# Designing a minibinder against a Bacteroidales outer membrane beta-barrel protein

A phenylalanine stands out midway along the hydrophobic N-terminal helix of the target, an outer membrane beta-barrel protein from Bacteroidales. The starting design, a 90-residue minibinder with three helices, gathers nonpolar side chains around this ring.

Target sequence: MKKTVFLLLMVFGCAMANAQDWNFGGDSYETKRNNFGIELGVGGTGDITVDLGIKWQTNLHENIAWDVITLKALADVENDLGKSCTGQLMTGLRLLSPDFSGMAIYANARAGYAHNFDSSNGGFAFEAGAGVNVTRHIYLGYAYNQFKLDDVKVKYHAFRVGFLF

Starting binder sequence: SNEEEVEKIIQFAKNFLMQLEMEAKKLMKKLEEEGDEETLEQVKKIVEKMKEKMNETIRELEAMRGGSPEKARLLMKMTIVELFMMIVAQ

Structure prediction before any mutation:
Amino acid sequence: MKKTVFLLLMVFGCAMANAQDWNFGGDSYETKRNNFGIELGVGGTGDITVDLGIKWQTNLHENIAWDVITLKALADVENDLGKSCTGQLMTGLRLLSPDFSGMAIYANARAGYAHNFDSSNGGFAFEAGAGVNVTRHIYLGYAYNQFKLDDVKVKYHAFRVGFLF
Amino acid sequence: SNEEEVEKIIQFAKNFLMQLEMEAKKLMKKLEEEGDEETLEQVKKIVEKMKEKMNETIRELEAMRGGSPEKARLLMKMTIVELFMMIVAQ
């Protein structure tokens, strides 16, 4: 199932990228179709978890963006096993509300693979989030992330600060 | 004009369906060559559902040629969301 999901998301993304007229004949976001993103997450449940990610986001429509690739590293401030030395590689979709005063509400979901380099294991990773684009370059939000290391499920919540260039 | 705007949405939907079929065909060919029959069958099933939804959406958009471009755009946006949900619900 997880292989199927990943492969189909790639087909979906390629089809969207190759389709023309992302604005559906209407006005949409000005400027860049493709953006480089840097995002930080800070949170956890009792222990402090920090994540740092980079992404390639492509704007498919004024209300829809594809997070083509997100590469994330988890940093454990309080030595939480399973979060230290873990990387995640994900793809996903980002939905945006209509523009209001240069802002928009977003919701996103990403899925992919997590790998822990200390224990040399990994598994499926999922993240869901919501928040607000304060400007076209800055977003603030909340995210829930869970992933497997073999049969062990690891979860965390985070406040997110992101930057788009 | 409103009719011209809805026609652009219809053209996007048709082009997207064409691209989806092309990319899915490439994926299915690769899976056949790898001998991964379980994944291939799952991909075929979901691609068929996606194609069915796209054809339904195109028919609805064509019925909207005399209507609001905003409603047509919303239908297309919601269809894109539904296709994504079909994939991730697996």

The ring belongs to target F12 and meets binder F16, L83 and I87. All structures and outcomes here are computed rather than measured, so any effect on binding may be mistaken. Each candidate is made from the best design so far, called the reference, and compared with it.

## 1. K77P

K77P, in binder helix 3, is computed to be unfavorable. The lysine lies against target F24, N63 and I64 and hydrogen-bonds to N63, whereas the proline touches target L60 and H61. Binder I80 and Q90 gain contacts with target F12 and M1, respectively. Proline lacks the backbone NH that a helix needs, so strain in helix 3 is a plausible cause.

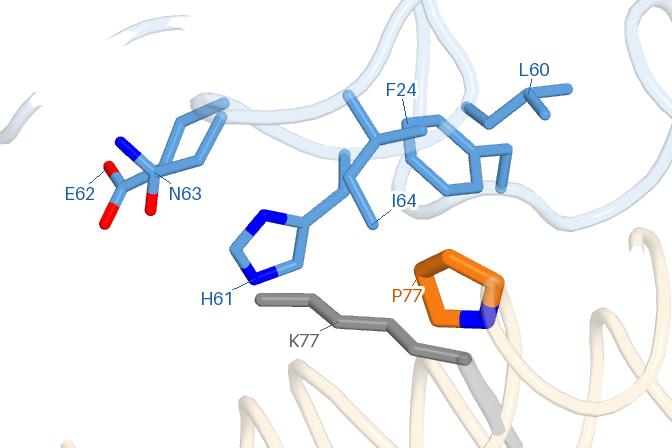
K77P near target F24, L60, H61, N63 and I64, with the old side chain gray, the new one orange and target residues blue. Each close-up shows one of several predicted models, with close polar atoms joined by dashes; a bond that most other predictions lack is treated as absent in the text.

## 2. E5L

E5L, early in binder helix 1, is neutral in silico and is not kept. The glutamate only grazes target F24 and G25, while the leucine settles against G25. Binder I80 also trades target F24 for W22. A glycine offers leucine little surface to bury, which may explain the indifference.

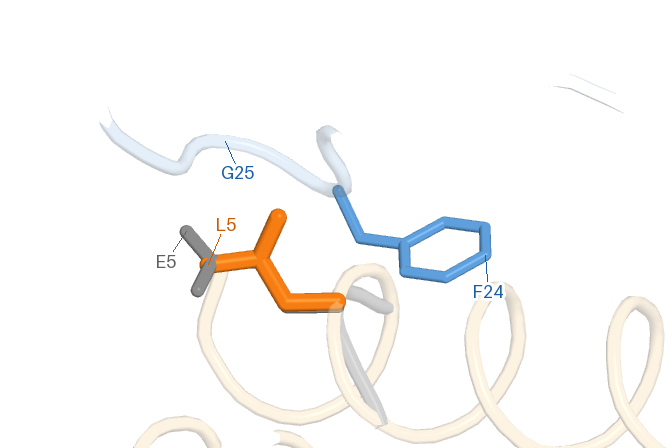
E5L beside target F24 and G25, with the old binder overlaid on the new pose.

## 3. L20I

With L20I, the prediction stays about level and the reference stands. Either isomer rests on target A15 from binder helix 1, although binder I80 loses touch with target F24. The small alanine seems to accept both hydrophobic shapes.

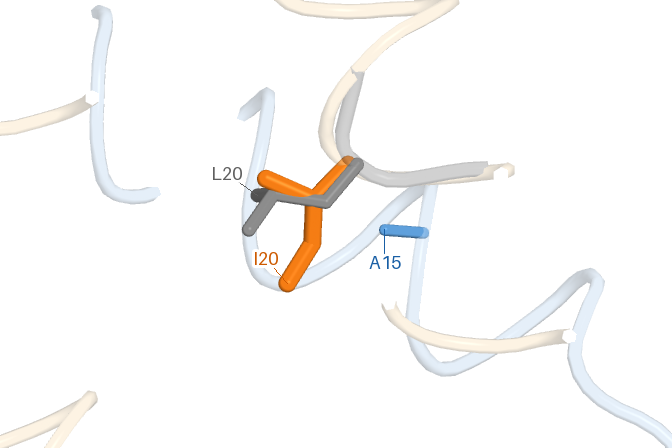
L20I at target A15, with the old binder superposed on the new pose.

## 4. F84Y

F84Y, in binder helix 3, brings no clear predicted change, so the reference is unaltered. The phenylalanine contacts target L9, G92, L93 and A109. The tyrosine keeps L9 but otherwise faces target F12, L140 and V161, and hydrogen-bonds to the backbone of R160. Exchanging one surface for another may roughly cancel out.

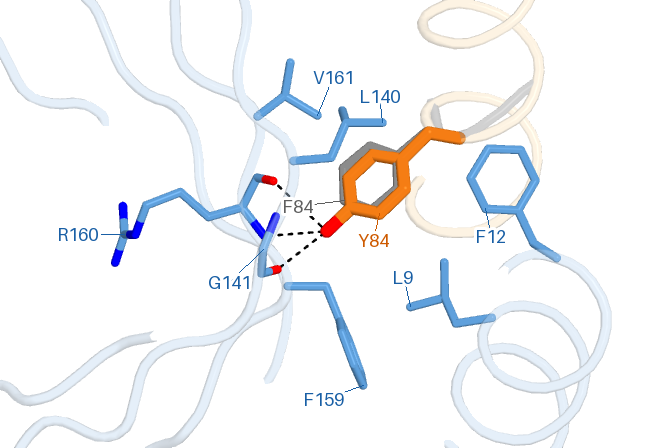
F84Y among target L9, F12, L140, R160 and V161, with the old binder overlaid on the new pose.

## 5. K8N

K8N is computed to be neutral and is set aside. In helix 1, the lysine leans on target G25, while the shorter asparagine merely brushes F24. Binder I80 again loses target F24, suggesting that these contacts contribute little.

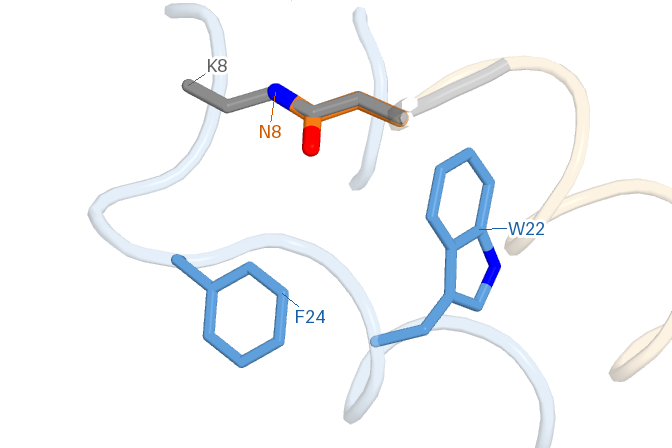
K8N near target W22 and F24, with the old binder fitted to the new pose.

## 6. F84I

F84I performs about like the reference in silico and is not adopted. The isoleucine leaves the ring's partners, target L9, G92, L93 and A109, for F12 and L40. Binder K77 and I80 both lose target F24, the former gaining target F36 and F165 and the latter I38, while binder F16 loses target A19. So much rearrangement for so little effect suggests that helix 3 has no strongly preferred seat in this design.

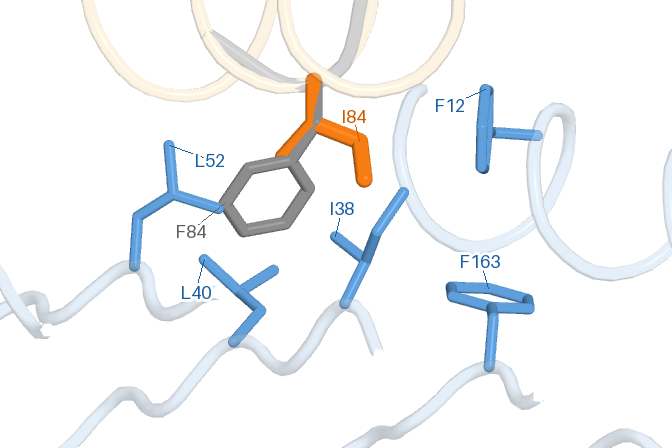
F84I near target F12, I38 and L40, with the old binder overlaid on the new pose.

## 7. F16K

F16K gives a predicted loss. From helix 1, the phenylalanine covers target F12, A15, M16 and A19, a nonpolar patch on the target helix. The variant cannot be placed reliably, so the lysine's contacts are unknown. Replacing a broad hydrophobic ring with a charge probably undermines the middle of the interface.

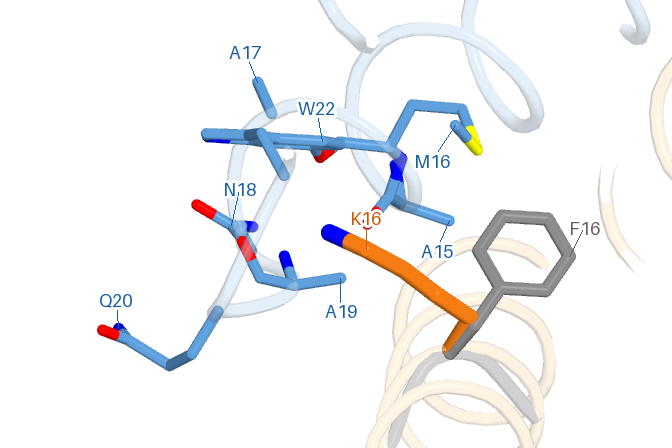
F16K near target A15, M16 and A19, with the variant overlaid on the earlier design's pose.

## 8. V81F

V81F underperforms in silico. The valine, in helix 3, sits against target L95, and the variant yields no dependable arrangement of the complex. Both side chains are hydrophobic, so the ring's bulk is a likely problem, though no contacts are available to confirm it.

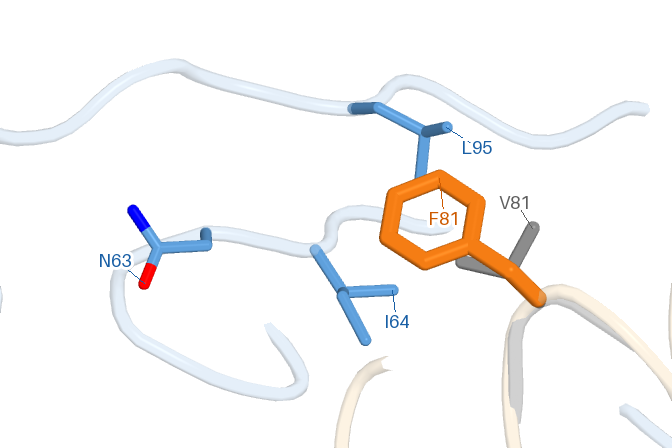
V81F near target N63, I64 and L95, with the variant superposed on the earlier design's pose.

## 9. Q42L

Q42L, in binder helix 2, makes no appreciable computed difference, and glutamine stays. The glutamine touches and hydrogen-bonds to target T4, which the leucine hardly reaches. That bond appears dispensable, perhaps because water can replace it.

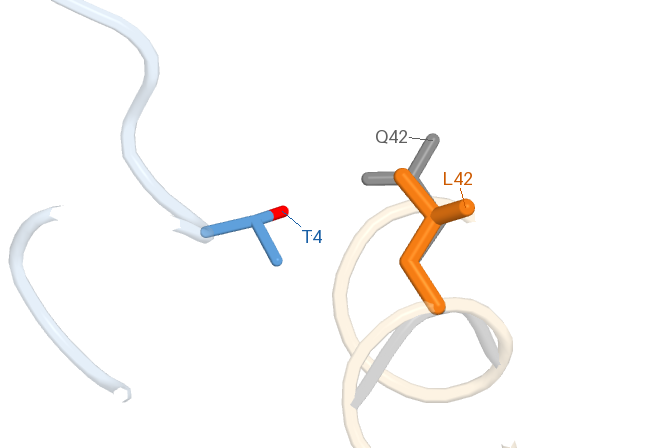
Q42L at target T4, with the old binder fitted to the new pose.

## 10. K77Q

K77Q is computed to be favorable and becomes the reference. Where the lysine contacts target F24, N63 and I64, the glutamine nestles against M103 and V134 and hydrogen-bonds to the backbones of G102 and V134. Its neutral amide can both donate and accept hydrogen bonds, which may anchor helix 3 between this target loop and strand. Proline at the same position has no such ability.

The effects extend further: binder F12 loses target W22 and F24, binder R73 also loses F24, and binder N15 and Q19 gain target A19.

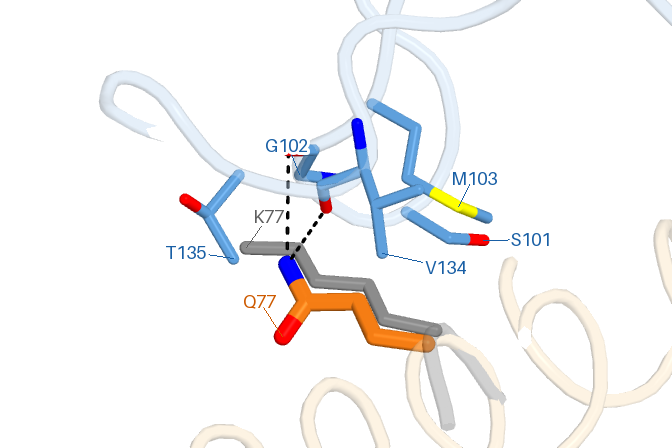
K77Q beside target G102, M103 and V134, with the old binder overlaid on the new pose.

## 11. K30Y

K30Y leaves the prediction essentially unchanged and is not carried forward. Neither lysine nor tyrosine makes lasting contact with the target from this helix 1 position, so the added ring presumably has nothing to bury.

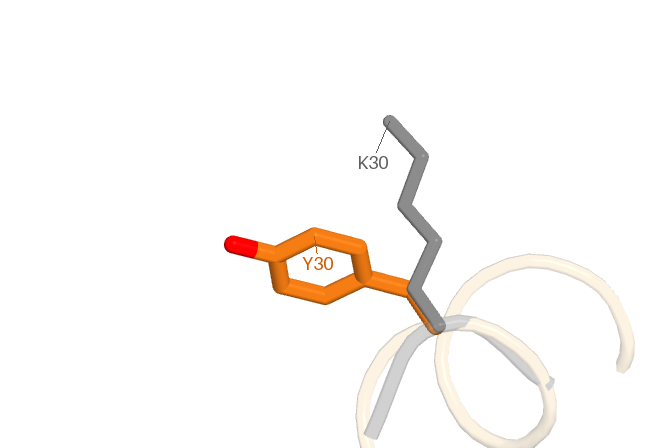
K30Y, with no target residue near enough to be drawn.

## 12. N15Q

For N15Q, the computed result is a tie, and asparagine remains. Both amides rest on target A19 from helix 1. The extra methylene finds no new partner, consistent with the flat outcome.

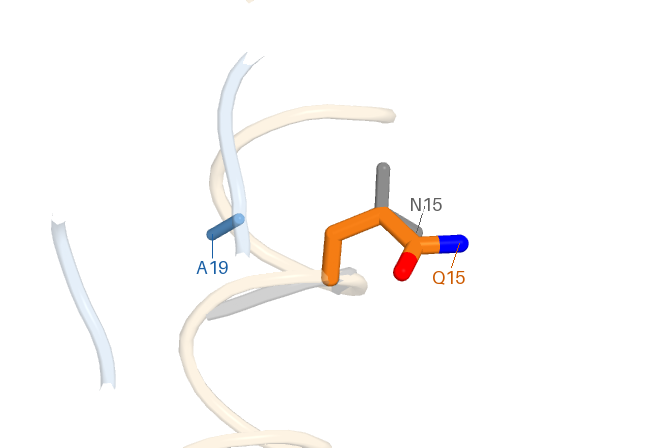
N15Q next to target A19.

## 13. F12K

F12K, in the binder's first helix, is a predicted loss. The binder's phenylalanine lies against target A19, Q20 and F100. The lysine turns to target D21, W22 and N23, hydrogen-bonding to the backbones of D21 and N23. Meanwhile binder L20 gains target A15 and binder I80 loses target M16. The new polar bonds apparently cannot repay the loss of a ring that bridges the target helix and the F100 loop.

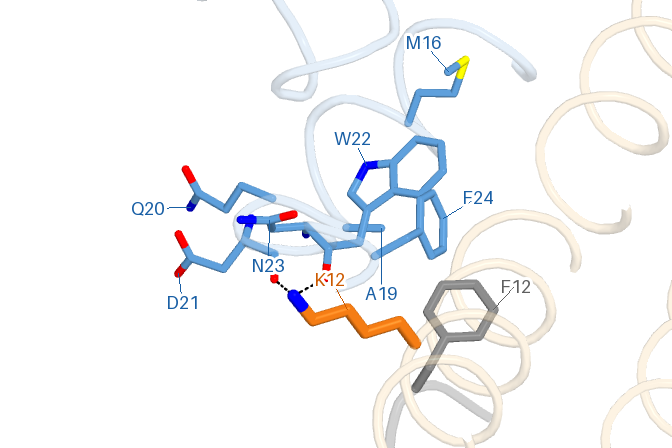
F12K among target A19, Q20, D21, W22 and N23.

## 14. F84Y

F84Y, now on the K77Q background, outperforms the reference in silico and is carried forward. Here the phenylalanine already touches target L9, F12 and L140. The tyrosine retains them all and adds target G141, with a hydrogen bond to its backbone.

The same edit is neutral in candidate 4, where the ring changes partners. A reasonable inference is that binder Q77 settles helix 3 so that the hydroxyl can add a bond without sacrificing existing packing.

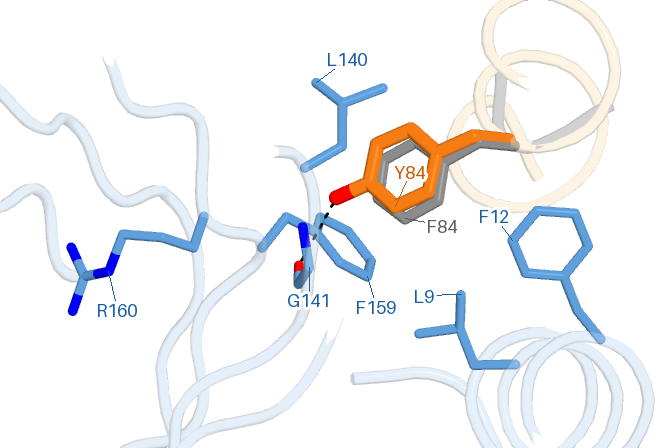
F84Y among target L9, F12, L140, G141 and R160.

## 15. Q42K

Q42K is neutral in silico and is left out. The glutamine's hydrogen bond to target T4 disappears, and the lysine only skims that residue. As leucine behaves similarly, this position seems tolerant of polar, nonpolar and positively charged side chains.

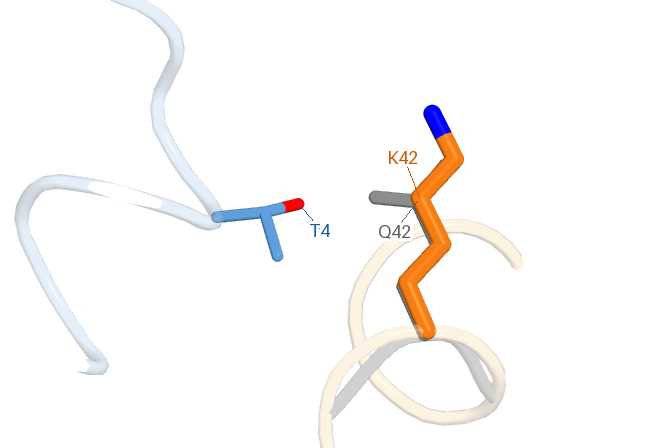
Q42K beside target T4.

## 16. I9T

I9T, in helix 1, yields a predicted gain and joins K77Q and F84Y in the reference. The isoleucine presses on target S101, whereas the threonine scarcely meets it. No new contact accounts for the gain. A smaller, more polar side chain may simply sit more comfortably beside this loop serine.

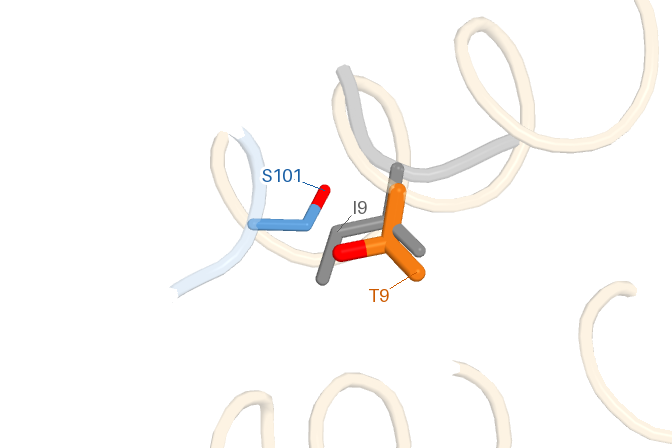
I9T next to target S101.

## 17. K8Y

K8Y is computed to be unfavorable and is dropped. In this reference the lysine forms a salt bridge with target D27, which the tyrosine gives up for contact with target F100. The charge pair seems worth more than the aromatic contact. That reading fits the neutral K8N result, since the reference for that candidate has no such bridge to lose.

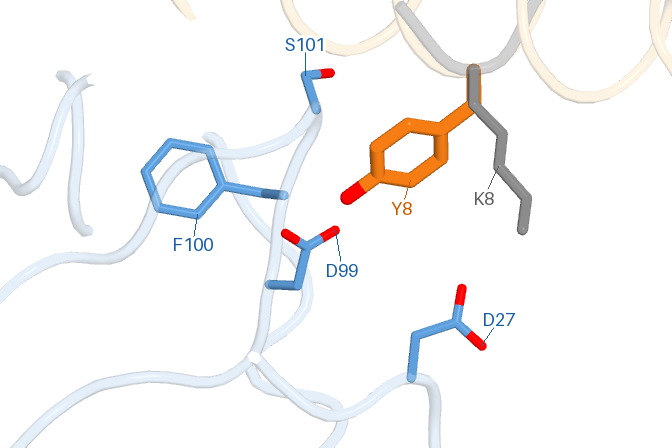
K8Y near target D27, D99, F100 and S101.

## 18. V43I

V43I roughly matches the reference in silico, so valine is retained. From helix 2, the valine contacts target L8, and the isoleucine reaches both L8 and T4. There appears to be room for the extra carbon, but little reward for it.

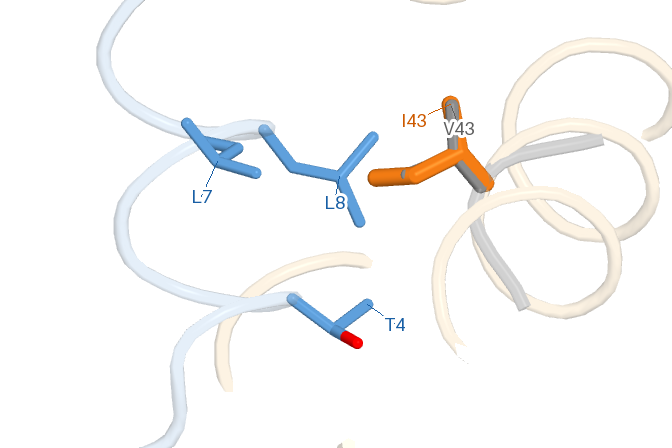
V43I beside target T4, L7 and L8.

## The resulting design

The best design overall is I9T+K77Q+F84Y, which outperforms the starting design in silico by a wide margin and has a confidently predicted interface.

Final binder sequence: SNEEEVEKTIQFAKNFLMQLEMEAKKLMKKLEEEGDEETLEQVKKIVEKMKEKMNETIRELEAMRGGSPEKARLLMQMTIVELYMMIVAQ

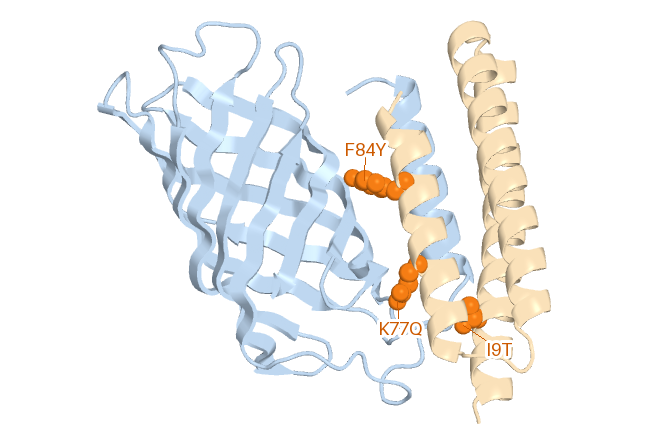
The whole final complex, with the target pale blue, the binder pale orange and the side chains of I9T+K77Q+F84Y as orange spheres.

## What this target wants from a binder

The predictions favor a hydrophobic cradle for the target's N-terminal helix. Binder F16, L83 and I87 surround target F12, binder V43 and I46 cover target L8, and binder L27 meets target L7 and V11. Binder F12 links that helix to target F100, while binder I80 and V81 rest on target V134. The candidates support aromatic rings at binder positions 12 and 16 and a compact side chain at 81. Most other cradle positions are untested.

Beside the target's strands, the predictions favor uncharged side chains that pack and also bond to backbone. Binder Q77 engages target G102 and V134, and binder Y84 engages target G141 and, in the final model, R160. The tyrosine's advantage appears only with Q77 present.

At the edges, the models prefer threonine to isoleucine at binder position 9 and a lysine at 8 to pair with target D27. Binder E34 and D36 form salt bridges with target K3, though no candidate tests them. The edits tried at binder positions 5, 15, 20, 30, 42 and 43 make little predicted difference.

The changes to avoid in the binder, by these predictions, are lysine in place of the rings at 12 or 16, proline at 77, a bulky ring at 81, and trading the salt bridge at 8 for an aromatic contact.